A lone tyrosine, on a loop between two lysine-rich strands, was the most distinctive residue of this site. The target was a thioredoxin-dependent peroxiredoxin from Candidatus Methanomassiliicoccus intestinalis, and the binder was a 69-residue minibinder. All structures and outcomes here were computed, and none was tested at the bench.

Target sequence: MSDTQLKSGDDAPSFKLDSAEGEISLSDFKKIILYFYSKDNTSGCTKQAVSFNESYESFKKMEYEIIGISKDTVSSHKKFAEKYGLKFHLLSDPDCKTAEAYGVRKEKMMYGKKVMGTVRSAFIIEEGKIVSALYNIKAESSAESVLEALKINE

Starting binder: MERISEEEFKRVVRESDLEPELDFEPGGEVVEMFLYDEEERLVYNMEIDDDGNKHFYKWSYEDYLKLIQ

Computed backbone of the complex, before any changes:
Amino acid sequence: MSDTQLKSGDDAPSFKLDSAEGEISLSDFKKIILYFYSKDNTSGCTKQAVSFNESYESFKKMEYEIIGISKDTVSSHKKFAEKYGLKFHLLSDPDCKTAEAYGVRKEKMMYGKKVMGTVRSAFIIEEGKIVSALYNIKAESSAESVLEALKINE
Amino acid sequence: MERISEEEFKRVVRESDLEPELDFEPGGEVVEMFLYDEEERLVYNMEIDDDGNKHFYKWSYEDYLKLIQ
Repeated sequence: MSDTQLKSGDDAPSFKLDSAEGEISLSDFKKIILYFYSKDNTSGCTKQAVSFNESYESFKKMEYEIIGISKDTVSSHKKFAEKYGLKFHLLSDPDCKTAEAYGVRKEKMMYGKKVMGTVRSAFIIEEGKIVSALYNIKAESSAESVLEALKINE
Repeated sequence: MERISEEEFKRVVRESDLEPELDFEPGGEVVEMFLYDEEERLVYNMEIDDDGNKHFYKWSYEDYLKLIQ
């Protein structure tokens, strides 16, 4: 069980994960907006993806690449991105090791049974360092939350 | 998908081999719970609406296919 949350100044945990665009590593981009979600095609995760997609051009102007990570397969990610016209990368983390390293996996008791989920989170990463870690953000305003965090660090 | 009772959903969570997954809101409260079969197909879900009311559903294979197209 991981109860470690990342904070500004920490080294961003590395990853090298598959996507529809091929394998993508943390080191492929200098400036990254990284977010985690539970499953493709769910209502909350769709709202979040749309939120980031609507602000895609804003992030590109600031030279950030947007990367979303879930445990779904590359095939699922490809269909999800095609359906909603998503312009950014979706990476497959099937064993949830990257999610765990970022401190976004959480246990909850549901009807007497331990169940896992992913805490809706986003991270501003520059040159392998966490600039800001946003845990427990709203799906529909995820991009706004990140943009606000970028302004605070001006 | 077909509306079902909370008691049916609760029984399925406790008694089936379906794989559960959660989605959270800010503050760590659950907003959706999903149950997937061995082929990663959505079979049941629970969602909490803006008024805090829970809604429970069973998904046919055909409804699942519409979701992911």

At the start, the binder's first helix lay against that tyrosine, Y111. Its first strand ran along target V115 to R120, and its second reached target M110, K39 and T42. Each design was made from the best one so far, called the reference, and compared with it. Mutations always refer to the binder.

## Design 1

E32->H, E40->R, K54->P and L67->V made the binder less likely to bind, by the model. Loop residue E40 had formed a salt bridge with target K39, and the backbone of L67, in the second helix, had hydrogen-bonded to target K83. None of the new residues held a lasting contact, and the binder shifted on the target. Arginine would be a poor partner for K39, but a proline in the fourth strand could also have disturbed the fold.

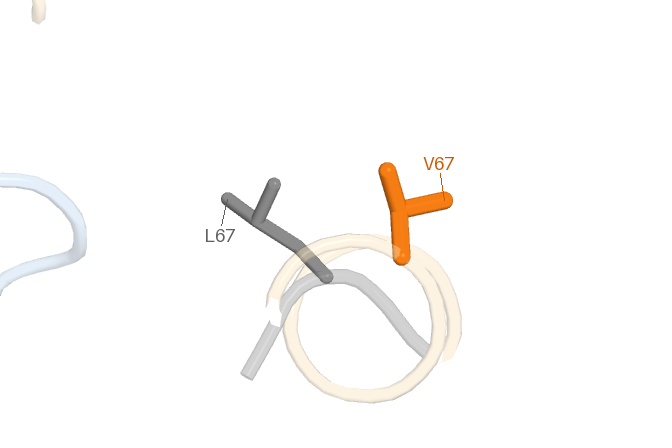
L67->V, with the old binder laid onto the new pose and no target residue close enough to draw; close-ups show old side chains in gray, new ones in orange and target residues in blue. In every panel, a dashed line is a polar contact in that particular model; the text goes by what most predictions agree on, which may be fewer bonds.

## Design 2

R14->F, L22->Y and I68->S were strongly disfavored by the calculation. L22, in the first strand, had nestled among target K108, M110, V115 and M116. Tyrosine added hydrogen bonds to the target backbone but lost the contact with M110 and the backbone bond to S38, suggesting that this spot suited leucine's shape better. Positions 14 and 68 had been marginal contacts.

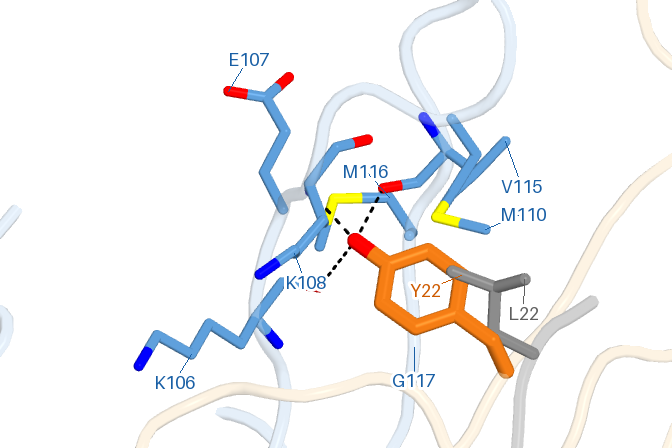
L22->Y among target K106, K108, M110, V115, M116 and G117.

## Design 3

The predicted effect of S16->D, E19->Y and F24->G was negative. F24, also in the first strand, had covered target K106, K108 and G117 to V119. Glycine made a backbone hydrogen bond with target T118 but left that surface bare, the likeliest cost, since S16 and E19 had only grazed the target.

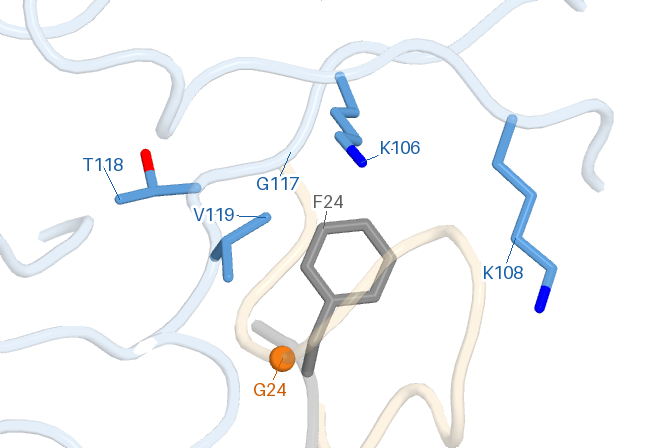
F24->G beside target K106, K108, G117, T118 and V119.

## Design 4

P20->I and D23->T, both in the first strand, were predicted to be beneficial. Isoleucine kept proline's contact with target V115 and also reached K113. Threonine gave up a salt bridge with target R120, instead resting against that arginine and hydrogen-bonding to S38. Between them, binder E21 and L22 gained hydrogen bonds to target T118. Both new residues are β-branched and favor strands, so they may have improved the pairing with the target. This design became the reference.

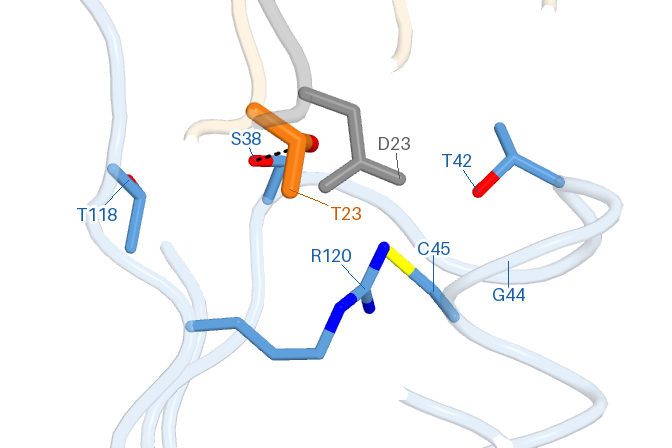
D23->T near target S38, T42, T118 and R120.

## Design 5

With E25->L and E40->W, the model found the binder less likely to bind. E25, in the first strand, had formed a salt bridge with target R120 and a hydrogen bond to the backbone of A139. Leucine could make neither and lost its hold. Tryptophan traded the salt bridge to target K39 for a backbone hydrogen bond and leaned on K71, so both mutations removed a charge pair.

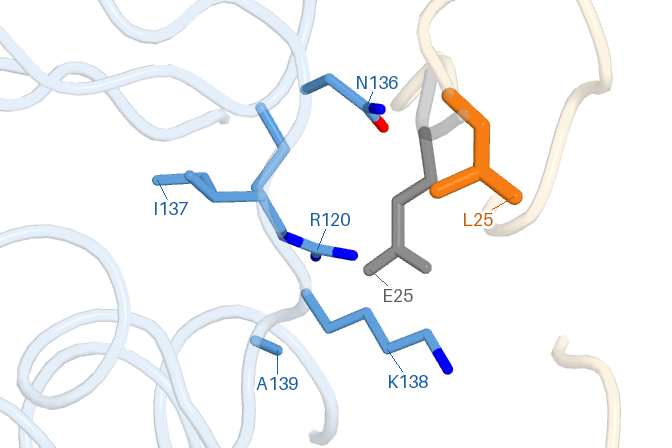
E25->L beside target R120, N136, I137, K138 and A139.

## Design 6

The calculation favored G28->N, F34->L and E40->G. In the second strand, G28 had only brushed the target, whereas asparagine lay against K106 and hydrogen-bonded to N136. L34 kept the contact with target T42 and added K39. G40 replaced the salt bridge to K39 with a backbone hydrogen bond, so that bridge was evidently dispensable here. No mutation could be credited alone, and all three entered the reference.

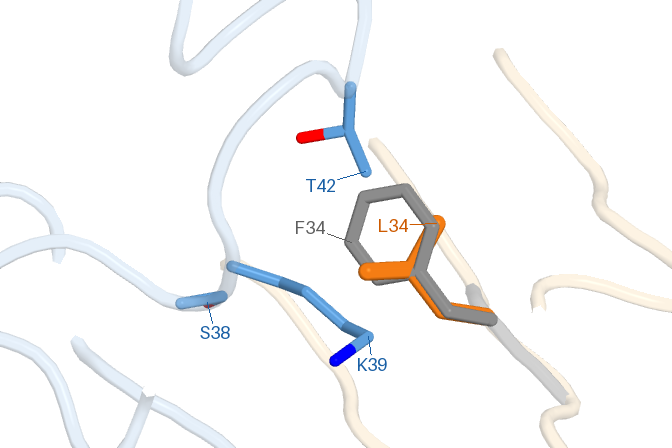
F34->L next to target S38, K39 and T42.

## Design 7

E6->V, E25->L, M33->Y and Y36->E were predicted to be strongly deleterious. Leucine again gave up the bonds from E25 to target R120 and A139, along with its backbone bond to N136. In the second strand, E36 gained a salt bridge with target K39 but lost the tyrosine's hydrogen bond to K71, while Y33 still met M110. V6 fell away from target Y111. The recurring loss at position 25 suggested that its carboxylate mattered, although it was never changed alone.

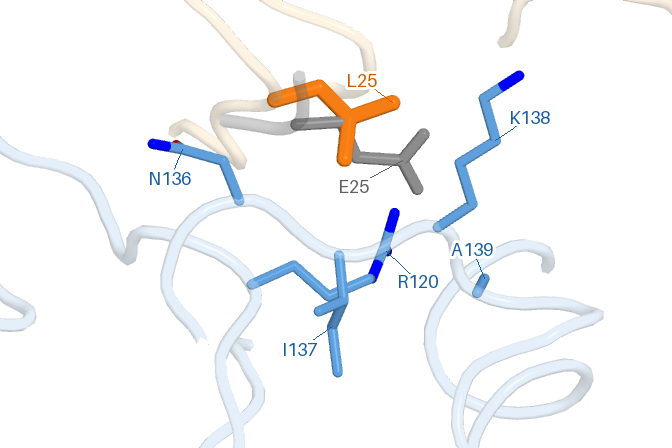
E25->L with target R120 and N136 to A139.

## Design 8

For D17->N, E29->Q, E38->K and I48->M, the predicted effect was positive. These positions lay in the binder's loops and its second and third strands, and none engaged the target consistently before or after. The contacts therefore did not explain the gain, which may have come from the binder's own fold or its reduced negative charge. The reference took on all four mutations.

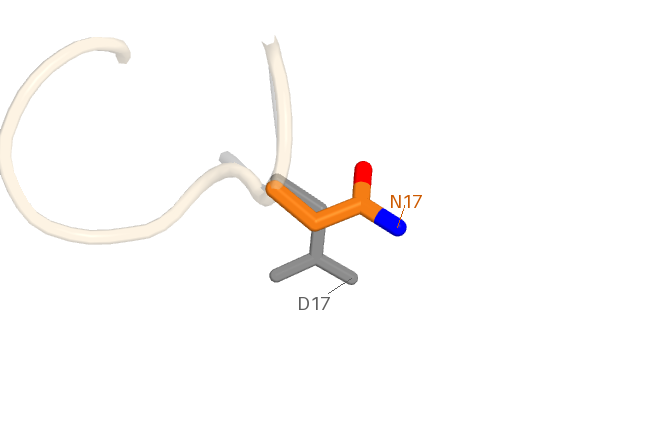
D17->N, with no target residue near enough to be drawn.

## Design 9

R14->D, N28->F, V30->D and E32->P left the binder much less likely to bind, by the model. F28 lost the asparagine's contacts with target K106 and N136, and D30 lost the valine's packing against K108 and M110. Positions 14 and 32 had been peripheral. Aspartate and proline are poor strand formers, so the second strand itself may have suffered.

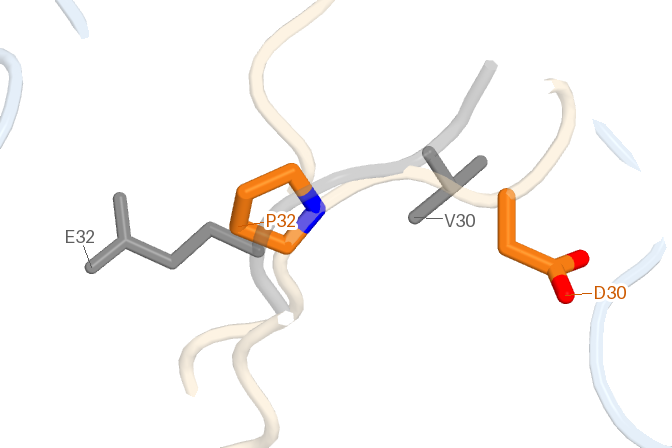
V30->D and E32->P, with the old binder laid onto the new pose and no target residue within drawing range.

## Design 10

T23->D, F24->L, N28->D and E32->D were disfavored by the calculation. D23 restored the salt bridge with target R120, D28 added one with K106, and L24 covered much the same surface as phenylalanine. D32 made no persistent contact. However, binder E21 slipped from target S38, G117 and the T118 backbone, and binder E25 sat near the like-charged target E140. The new salt bridges apparently did not make up for a looser first strand.

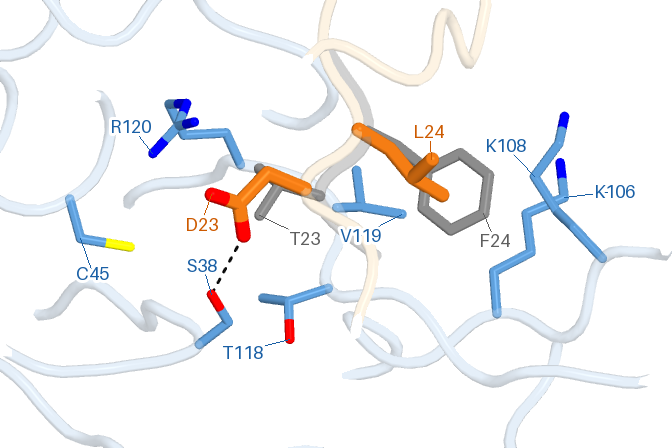
F24->L and T23->D with target S38, K106, K108, T118, V119 and R120.

## Design 11

The model predicted K10->F, T23->S and E47->Y to be deleterious. Serine kept the hydrogen bond to target S38 but no longer rested on R120, plausibly for lack of threonine's methyl group. In the first helix, F10 still met target Y111 and R14 joined it, but binder E6 and F9 lost their contacts with that ring. Position 47 stayed at the fringe, near target S43.

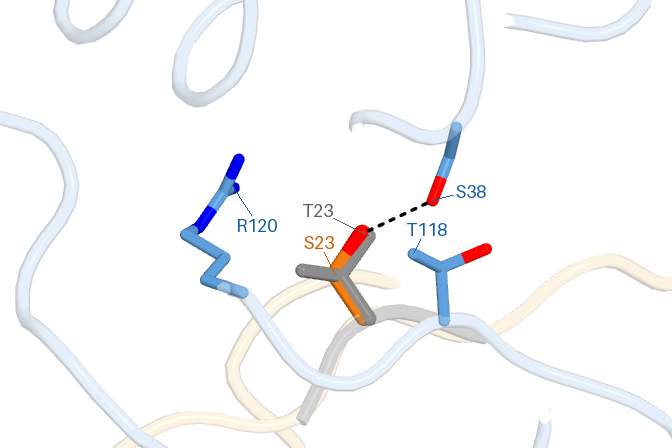
T23->S near target S38, T118 and R120.

## Design 12

E21->A, T23->V and E32->V had a large negative predicted effect. E21 had formed salt bridges with target K71 and R105 and hydrogen bonds with T118, all of which alanine lost. V23 still lay against target R120 but had no hydroxyl for S38, and position 32 had contributed little contact. Losing the polar network of E21 was probably the main cost.

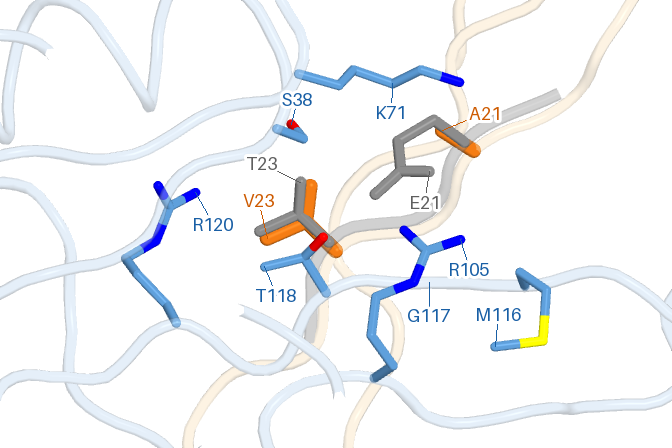
E21->A and T23->V with target S38, K71, R105, T118 and R120.

## Design 13

The calculation strongly disfavored V13->D, L22->Q and P26->W. D13, in the first helix, gained a salt bridge with target K113 but no longer sat against Y111. Q22 hydrogen-bonded to the target backbone, yet of the leucine's nonpolar contacts it kept only V115. W26, in the first strand, exchanged proline's fit against target N136, I137 and K138 for a backbone bond to N136. At each position, a polar interaction seemed a poor substitute for close packing.

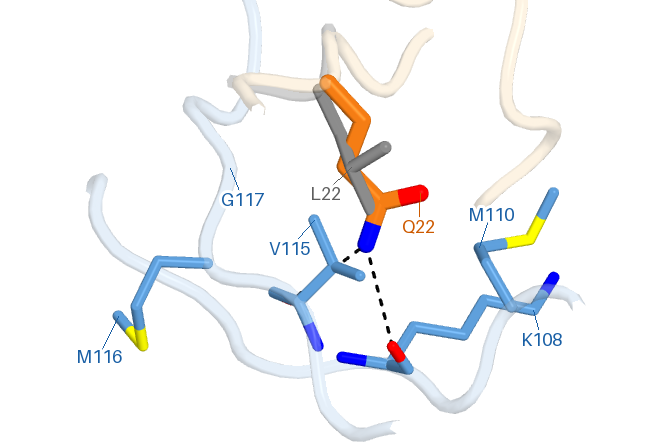
L22->Q among target K108, M110, V115, M116 and G117.

## Design 14

After I20->V, F24->L, P26->D and L67->Y, the binder was less likely to bind, by the model. The shorter V20 no longer reached target K113, and L24 lost G117. D26, like tryptophan before it, made only a backbone bond to target N136. Y67 left target K83 for hydrogen bonds to the backbone of N41 and T42, which apparently did not offset the thinner packing along the first strand.

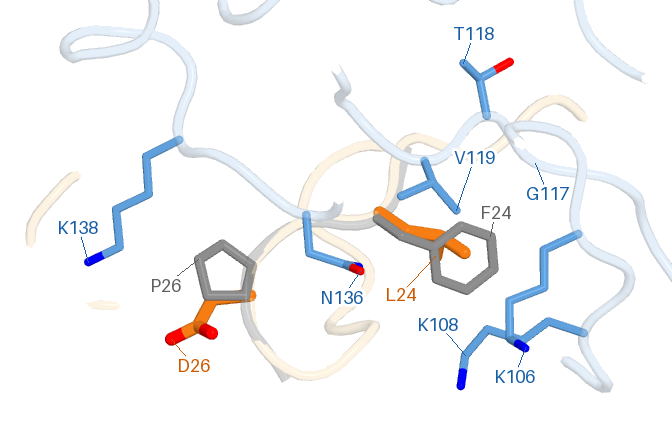
F24->L and P26->D with target K106, K108, G117, V119, N136 and K138.

## Design 15

The predicted effect of L22->I and F24->W was strongly negative. Both residues kept their backbone pairing with the target strand. However, I22 lost target M110, M116 and the bond to S38, while W24 lost G117. Binder E21 and E25 also shed hydrogen bonds. Hydrophobicity alone seemed insufficient here, since a change in branching and a larger ring together spoiled the fit.

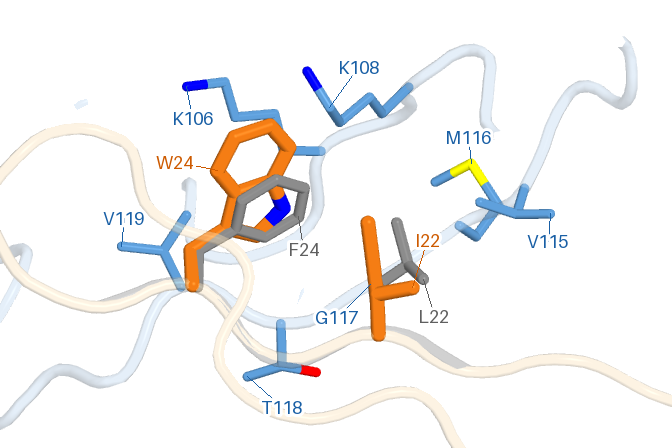
F24->W and L22->I beside target K106, K108 and V115 to V119.

## Design 16

F24->H, V30->I and E47->Q were predicted to be highly deleterious. The smaller, more polar histidine kept the backbone pairing but lost target K108, and binder E21 again slipped from G117 and the T118 backbone. I30 preserved the contacts with target K108 and M110, and Q47 remained marginal. Position 24 was thus the likeliest cause, although the contact changes were modest for so large a drop.

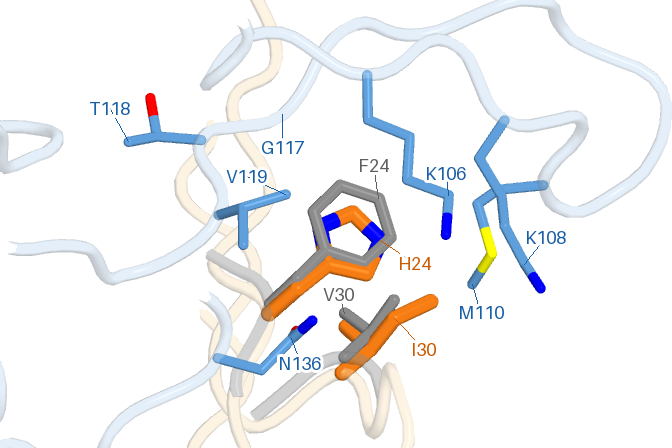
F24->H and V30->I with target K106, K108, M110, G117 and V119.

## What the predictions favored

Design 8 was the best overall, carrying the mutations of designs 4, 6 and 8. By the model, it was much more likely to bind than the starting binder, and its interface was predicted with confidence.

Final binder: MERISEEEFKRVVRESNLEIELTFEPGNQVVEMLLYDKEGRLVYNMEMDDDGNKHFYKWSYEDYLKLIQ

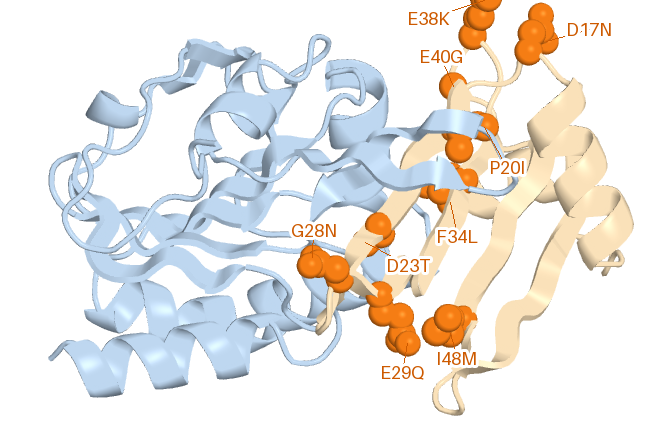
The whole final complex, with the target in pale blue, the binder in pale orange and side chains that differ from the start as orange spheres.

The predictions favored a binder strand at positions 20 to 26, paired through its backbone with target M116, T118 and R120. Mutations always came in groups, so the preferences at single positions were inferences. The strand did best with leucine at 22 against target M110 and V115, phenylalanine at 24 across K106, K108 and V119, isoleucine at 20 and proline at 26. Its polar partners were glutamate at 21 for target K71 and R105, glutamate at 25 for R120, and threonine at 23, offering a hydroxyl to S38 and a methyl toward R120.

Around this core, the favored binder kept F9, K10 and V13 against target Y111, an asparagine at 28 for target N136, and a small hydrophobic residue at 30 for target M110. The calculations argued against resizing or reshaping residues 22 and 24, removing the glutamates at 21 and 25, and putting proline in the second strand. Despite the target's many lysines, they also disfavored designs that traded snug nonpolar contacts for extra salt bridges.